The site on this STAS domain-containing protein from Leptospira poses a mixed chemical problem. A binder must cover a small hydrophobic patch between a strand and a helix, satisfy exposed backbone groups, and accommodate a surface where acidic side chains lie close to basic ones. All structures and binding outcomes here are computed, and none has been checked by experiment.

Target sequence: MQELPYEIEQEKVNGTVIVQIKGRMESGPLDKITQTILDEMIAPDRKFLVLDFSELRYISSLGIRMILDVKMSLQKKSKEVALVGVSSSISQVFHLLGLSGAFQFYDSRQDALKYYEENSKK

Starting nanobody sequence: QVQLQESGGGLVQAGDSLRLSCTTSGSTSGIQTIGWFRQAPGEEREFGASISTVGIKSYADSVKGRFTISRDNAKNTVYLQMNSLKAEDTAVYYCAASLSRRLDDISLFPYWGQGTQVTVSS

The predicted pose of the binder on its target:
């Protein structure tokens, strides 16, 4: 049995979808992962996505591209993406790729959920 | 048609662990998601946990942190490891399969197993 070097968990809190990525996101079926996340965000009341990196140990440039593709697809539909729990080493990967300004970052999912909860009431 | 067979249910005491198994057979090529749903006496069937073909997992709030879903593709088997069992986990547990990448919408799961009883005594 071949184990994947990453685990991905999804949950929903009100109108927010949370996707937690754990381990090492280097490769894999990135297009199918992208489409699965986007499928969960199709419903009109799903306006906010949180990507939780608090247990992410490593992400490759291909993994970062996947995250950017998700953000761009959702942005076209006026849906928002935030990253939470990004370690200093992962943050430096975003910096080296010139993407530090491309995402909203929060320290915790609670911080991101608070922001989105306030905005979901309009 | 896809066929699903559950096993591993039984009578245990609160705090115990159980592992449920769901083996798939037949026409499995279109399956995108395998999930565990449960039905307590007098209640409607509710989502417990699911896993997609790309490894994305989803859990109901009531079981998160206690239940773990996993799969062994070589054995065509999905497992539900249930730890720290509580009396409220008492239910018939059903394995279900979906042709959709959506993880927790019961209306999108057309294929069901017979169910296995889990009883947690105090």
């Amino acid at each position: 049995m071949q184990e994947l070097p990453y685990e991905i968990e999804q949950e929903k809190v009100n109108g927010t979808v949370i996707v937690q990525i754990k381990g090492r996101m280097e490769s894999g079926p990135l297009d199918k992962i992208t489409q699965t996340i986007l499928d969960e965000m199709i419903a009109p009341d799903r306006k906010f996505l949180v990507l939780d990196f608090s247990e992410l140990r490593y992400i490759s440039s291909l993994g970062i591209r996947m995250i950017l593709d998700v953000k761009m697809s959702l942005q076209k539909k006026s849906k928002e993406v935030a990253l939470v729990g990004v370690s200093s080493s992962i943050s430096q990967v975003f910096h080296l790729l010139g993407l530090s300004g491309a995402f909203q970052f929060y320290d915790s999912r609670q911080d991101a959920l608070k922001y989105y909860e306030e905005n979901s009431k309009k | 048609q896809v066929q699903l067979q559950e096993s591993g249910g039984g009578l245990v005491q609160a705090g115990d662990s159980l592992r449920l198994s769901c083996t798939t057979s037949g026409s499995t090529s279109g399956i995108q998601t395998i999930g565990w749903f449960r039905q307590a006496p007098g209640e409607e069937r509710e989502f417990g946990a699911s896993i997609s073909t790309v490894g994305i997992k989803s859990y109901a709030d009531s079981v998160k942190g206690r239940f773990t879903i996993s799969r062994d593709n070589a054995k065509n088997t999905v497992y539900l490891q249930m730890n720290s069992l509580k009396a409220e986990d008492t239910a018939v547990y059903y394995c279900a399969a979906s042709l959709s990448r959506r993880l927790d919408d019961i209306s999108l799961f057309p294929y069901w197993g017979q169910g296995t009883q889990v009883t947690v005594s105090s």

Numbering runs sequentially along each chain, without an antibody scheme. The nanobody meets the target mainly through its CDR2 and CDR3 loops. Each variant is compared with the parent, the best design so far, and its changes carry forward only if it becomes the new parent.

## Variant 1: position 104

Changing Asp104 to Lys in CDR3 is predicted to diminish binding. The aspartate forms a salt bridge with target Lys12, although it also lies near target Glu40. The variant cannot be placed reliably, but a likely cost is that attraction to Lys12 becomes repulsion.

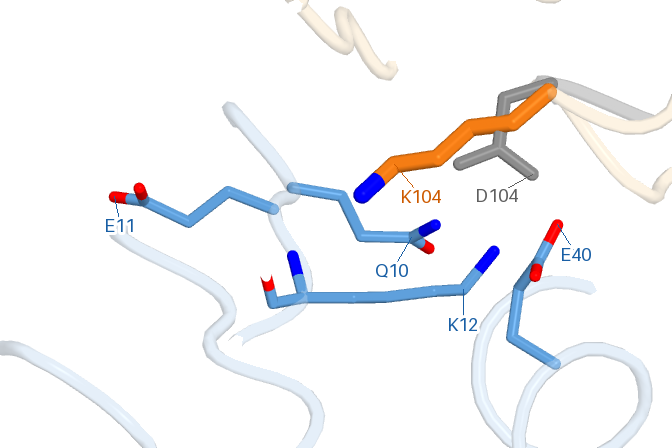
Asp104 (gray) to Lys (orange), laid onto the parent's pose, with target Gln10, Glu11, Lys12 and Glu40 in blue. Each close-up shows one of several predicted models, with close polar atoms joined by dashes; the text follows the consensus of the predictions, so the two can differ.

## Variant 2: positions 56, 58 and 103

With Ile56 to Val and Ser58 to Leu in CDR2, plus Leu103 to Pro in CDR3, predicted affinity is lower. In the parent, Ile56 covers the hydrophobic patch, Ser58 hydrogen-bonds to the backbone of target Gln10, and the Leu103 backbone bonds to target Glu40. No dependable complex emerges, and the three effects cannot be separated.

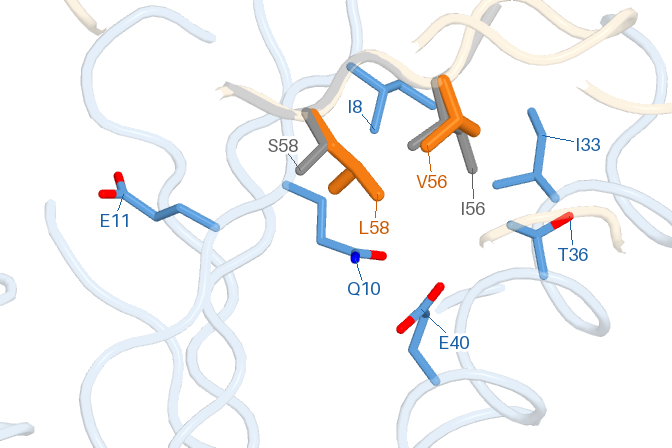
Ile56 to Val and Ser58 to Leu on the parent's pose, near target Ile8, Gln10 and Ile33.

## Variant 3: position 56

Ile56 to Val alone leaves predicted affinity about the same, and the parent stays. Isoleucine touches target Ile8, Ile33 and Thr36, while valine, one carbon smaller, no longer reaches Ile33. Binder Lys64 also loses its salt bridge to target Glu9. Both losses appear tolerable.

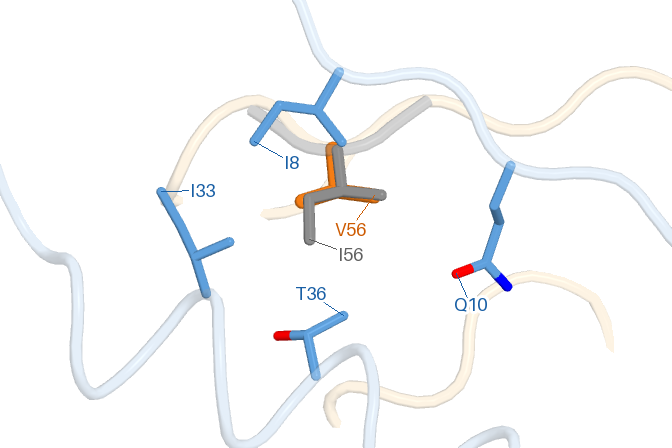
Ile56 to Val, with target Ile8, Ile33 and Thr36.

## Variant 4: position 56

Predicted affinity is lower after changing Ile56 to Lys. The variant's placement is uncertain, but lysine would bring a charge to where isoleucine meets target Ile8 and Ile33. Removing that charge from water is probably costly.

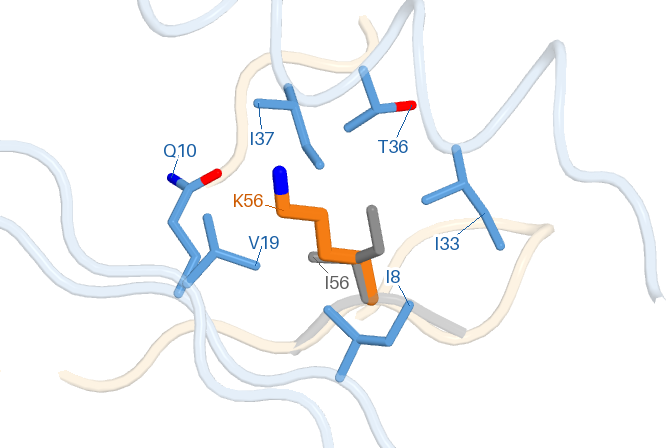
Ile56 to Lys on the parent's pose, among target Ile8, Val19, Ile33 and Ile37.

## Variant 5: position 56

Ile56 to Leu is predicted to diminish binding. Leucine matches isoleucine in size and hydrophobicity, yet yields no trustworthy fit against target Ile8, Ile33 and Thr36. Shape may be the reason: isoleucine and the tolerated valine both branch at the beta carbon, whereas leucine branches farther out.

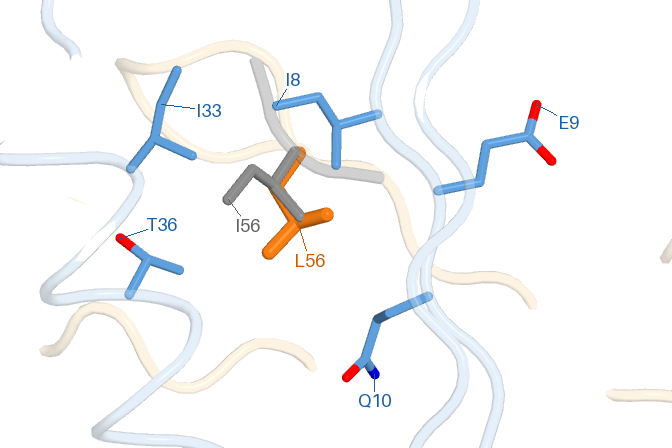
Ile56 to Leu, beside target Ile8, Ile33 and Thr36.

## Variant 6: position 57

Changing Lys57 to Pro in CDR2 lowers predicted affinity. The Lys57 backbone pairs with that of target Ile8 and Gln10, as neighbouring strands do in a sheet. Proline has no amide hydrogen to donate, which may explain why the variant finds no clear binding position.

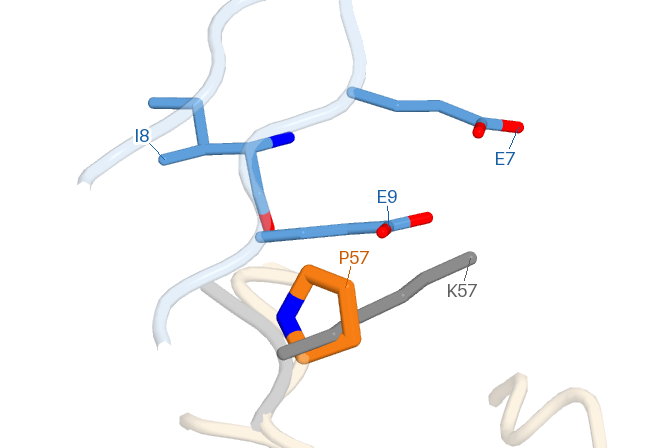
Lys57 to Pro on the parent's pose, alongside target Glu7, Ile8 and Glu9.

## Variant 7: position 58

Ser58 to Glu is predicted to boost binding, and this variant becomes the parent. Serine offers a hydrogen bond to the backbone of target Gln10. Glutamate also bonds to Gln10, lies against it and target Lys12, and forms a salt bridge with that lysine. These gains apparently outweigh its proximity to target Glu40 and the lost bridge between binder Lys64 and target Glu9.

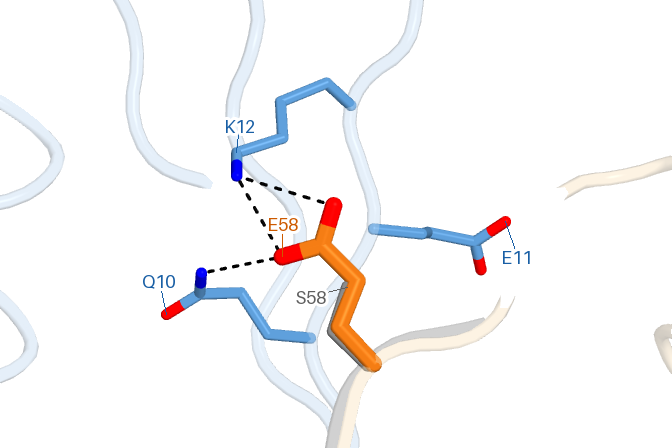
Ser58 to Glu, with target Gln10, Glu11 and Lys12.

## Variant 8: positions 55, 56 and 103

Gly55 to Pro in CDR2, Ile56 to Leu and Leu103 to Gly together give far lower predicted affinity. Gly55 only grazes target Ile8, but Ile56 sits on the hydrophobic patch and Leu103 rests against target Gln10. The new arrangement is unresolved. Leu56 is unfavorable alone, and what the other changes add is unknown.

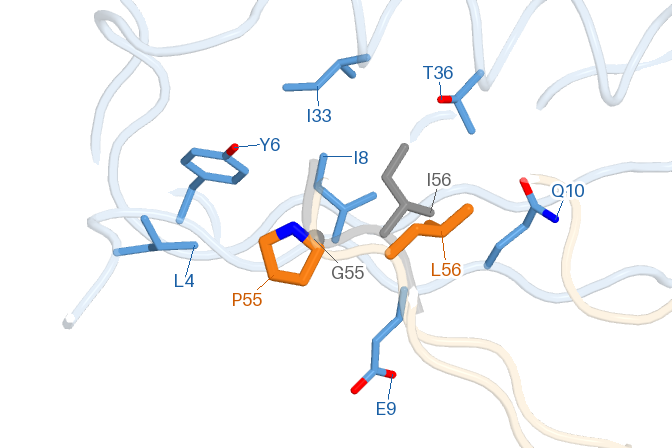
Gly55 to Pro and Ile56 to Leu, near target Leu4, Tyr6, Ile8 and Ile33.

## Variant 9: position 32

Predicted affinity is higher with Gln32 to Glu in CDR1, so the change is kept. The glutamine has no lasting contact, whereas the similarly sized glutamate forms a salt bridge with the target's Lys32. That charge pairing is the likeliest benefit, though binder framework residue Asp72 also comes to touch target Met1.

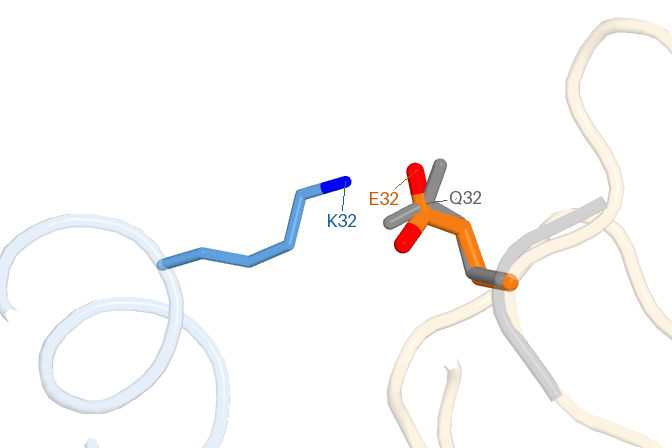
Binder Gln32 to Glu, with target Lys32.

## Variant 10: positions 55, 104 and 107

Combining Gly55 to Glu, Asp104 to Ser and Ser107 to Arg is predicted to boost binding, and all three carry forward. Glu55 lies against target Leu4, where glycine merely brushed Ile8. Ser104 replaces the salt bridge to target Lys12 with a hydrogen bond and removes a negative charge near target Glu40. Position 107, in CDR3, has no consistent target contact before or after, and binder Arg102 loses its bridge to Glu40. Added packing and reduced repulsion may both help, but no single change can take the credit.

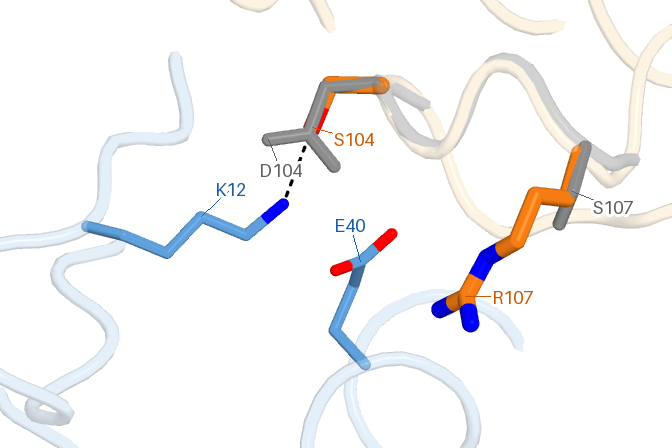
Asp104 to Ser and Ser107 to Arg, with target Lys12 and Glu40.

## Variant 11: position 57

Lys57 to Arg leaves predicted binding essentially unchanged and is not adopted. Arginine keeps the same backbone hydrogen bonds to target Ile8 and Gln10. Taken with the proline result, this suggests that the position works mainly through its backbone.

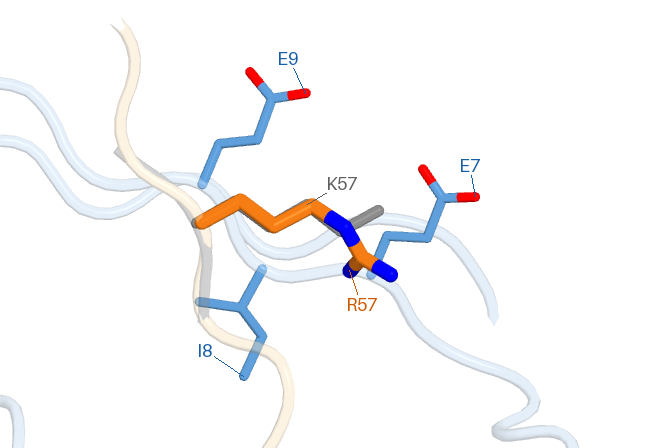
Lys57 to Arg, alongside target Glu7, Ile8 and Glu9.

## Variant 12: position 102

Arg102 to His in CDR3 is predicted to diminish binding. Arginine lies across target Asp39 and Glu40, albeit near target Arg46. Histidine touches Asp39 and hydrogen-bonds to Glu40, but being shorter and mostly neutral, it probably complements this acidic pair less well.

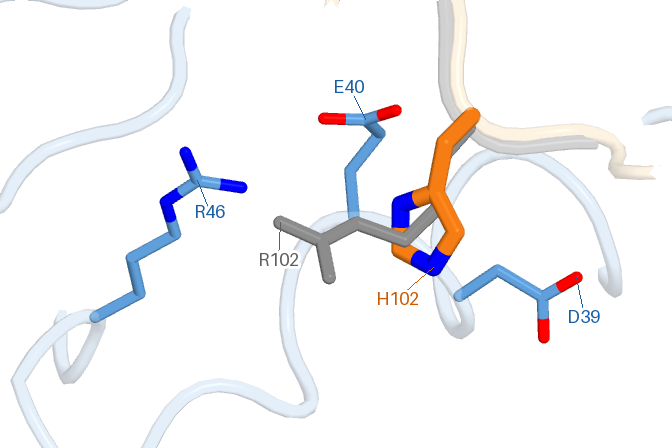
Arg102 to His, with target Asp39, Glu40 and Arg46.

## Variant 13: position 103

Predicted affinity is far lower for Leu103 to Arg. Leucine leans on target Gln10 while its backbone bonds to target Glu40. With no reliable structure for the variant, one can only infer that a long, charged side chain fits this space poorly.

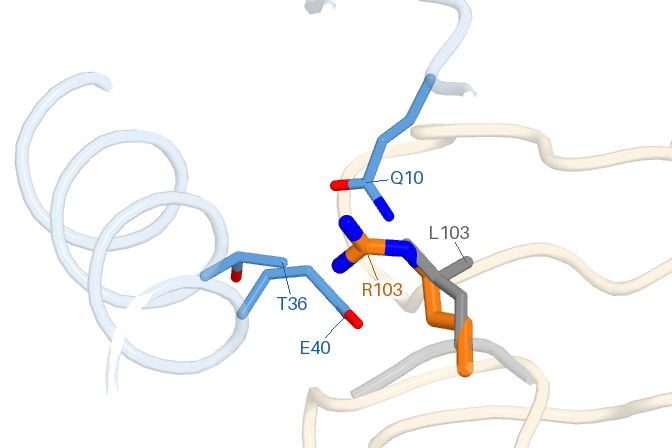
Leu103 to Arg, near target Gln10, Thr36 and Glu40.

## Variant 14: position 102

Changing Arg102 to Asn lowers predicted affinity. Asparagine hydrogen-bonds to target Glu40 but gives up arginine's packing against Asp39 and Glu40, and binder Leu103 loses its backbone bond to Glu40. As with histidine, a hydrogen bond seems an inadequate substitute for reach and positive charge.

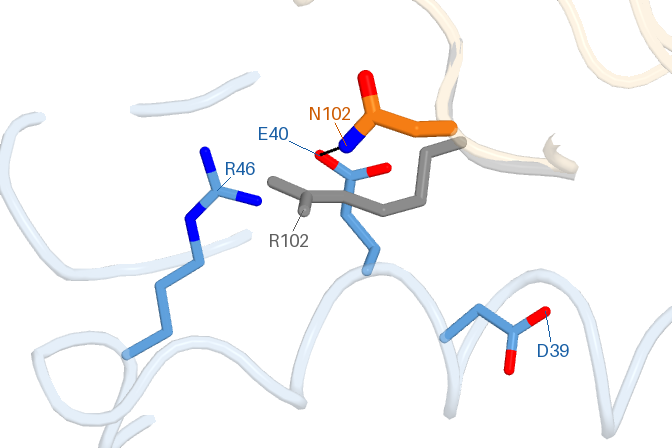
Arg102 to Asn, with target Asp39, Glu40 and Arg46.

## Variant 15: position 103

Leu103 to Val is predicted to diminish binding greatly. The complex is too uncertain to read, but the shorter, beta-branched valine may miss target Gln10 or disturb the backbone bond to target Glu40. Since arginine also fares badly, leucine's particular shape seems to matter.

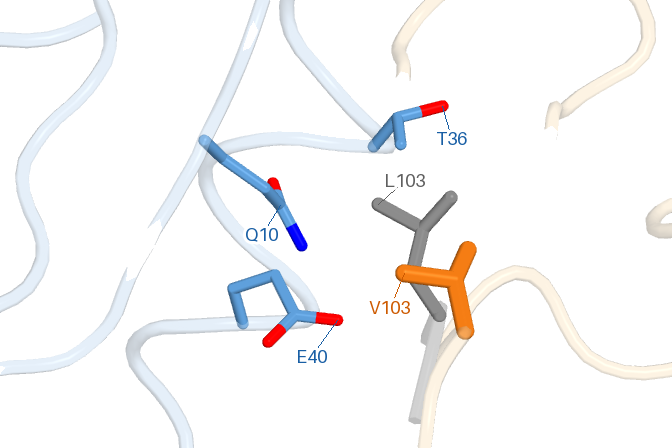
Leu103 to Val, near target Gln10, Thr36 and Glu40.

## Variant 16: positions 57, 101 and 104

For Lys57 to His, Arg101 to His and Ser104 to Gln together, predicted affinity is much lower. In the parent, Lys57 pairs with the target strand, Arg101 in CDR3 forms a salt bridge with target Asp39, and Ser104 bonds to target Lys12. Losing the bridge is a plausible cause, but the variant has no credible placement and the changes are confounded.

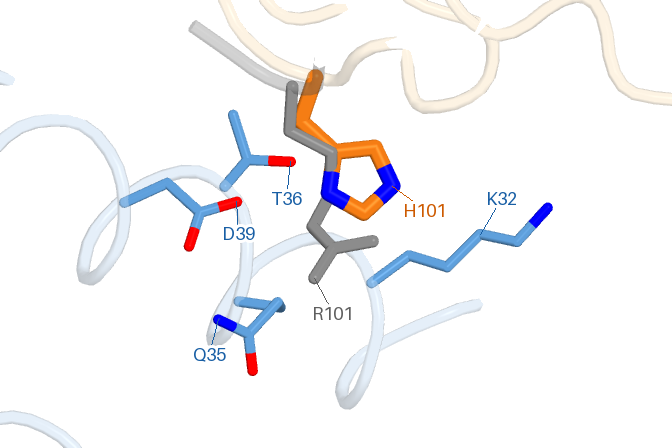
Arg101 to His, with target Lys32, Gln35, Thr36 and Asp39.

## Variant 17: position 101

Arg101 to Pro sharply lowers predicted affinity. Arginine runs along target Gln35, Thr36 and Asp39 on the helix. Proline still touches Thr36 and Asp39 but loses Gln35 and the salt bridge to Asp39. Those losses probably matter, though proline may also constrain the loop unfavorably.

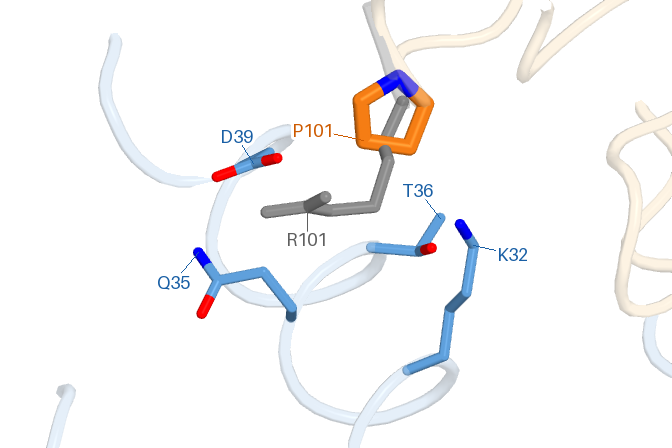
Arg101 to Pro, beside target Gln35, Thr36 and Asp39.

## Variant 18: position 58

Changing Glu58 back to Ser is predicted to diminish binding by a large margin. Serine regains its bond to the backbone of target Gln10 but loses the packing and the salt bridge with target Lys12. Binder Arg102 recovers its bridge to target Glu40, yet now sits near the like charge of Lys12. Glu58 may be especially valuable now that binder position 104 is no longer acidic.

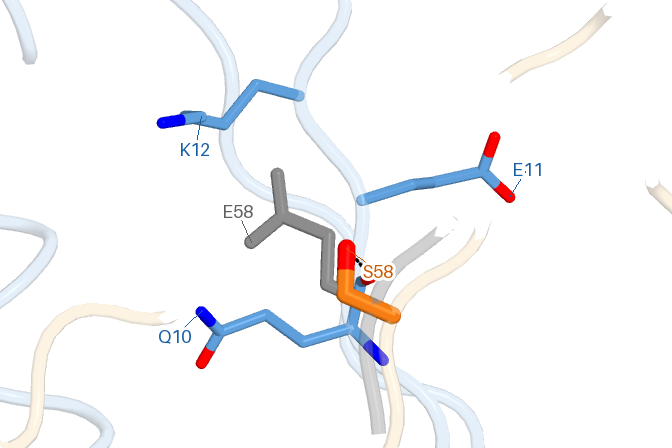
Glu58 to Ser, with target Gln10, Glu11 and Lys12.

## The resulting design

The best design is variant 10, which carries Gln32 to Glu, Gly55 to Glu, Ser58 to Glu, Asp104 to Ser and Ser107 to Arg. Its predicted affinity is far higher than the starting nanobody's, and its interface is modelled with moderate confidence.

Final sequence: QVQLQESGGGLVQAGDSLRLSCTTSGSTSGIETIGWFRQAPGEEREFGASISTVEIKEYADSVKGRFTISRDNAKNTVYLQMNSLKAEDTAVYYCAASLSRRLSDIRLFPYWGQGTQVTVSS

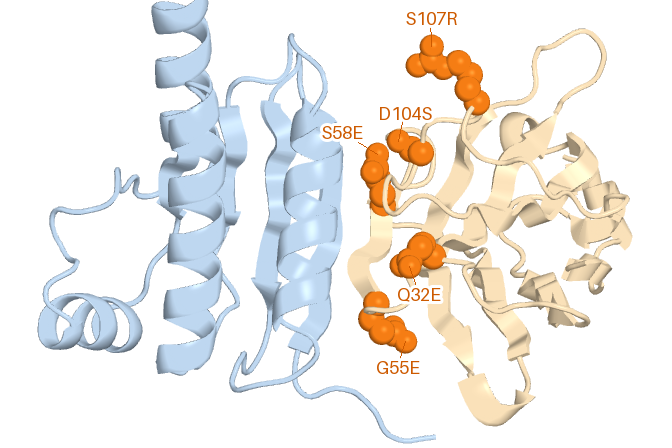
The whole final complex, with the target pale blue, the binder pale orange and the changed side chains as orange spheres.

## What this target wants

In the binder's CDR2, the predictions favor a beta-branched hydrophobic residue, Ile or Val, at 56 against the patch around target Ile8. Position 57 needs a backbone able to pair with the target strand, which Lys and Arg both provide. In CDR3, they favor Leu at 103 against target Gln10.

Around this core, they favor matching charges locally: Glu58 for target Lys12, Glu32 for target Lys32, and arginines at 101 and 102 beside target Asp39 and Glu40. The binder's Glu55, Ser104 and Arg107 are supported only as a group.

The predictions argue against Lys or Leu at 56, Pro at 57 or 101, Ser at 58, His or Asn at 102, Arg or Val at 103, and Lys at 104. Although the site is acidic overall, each side chain appears to need the charge and shape that suit its immediate neighbours.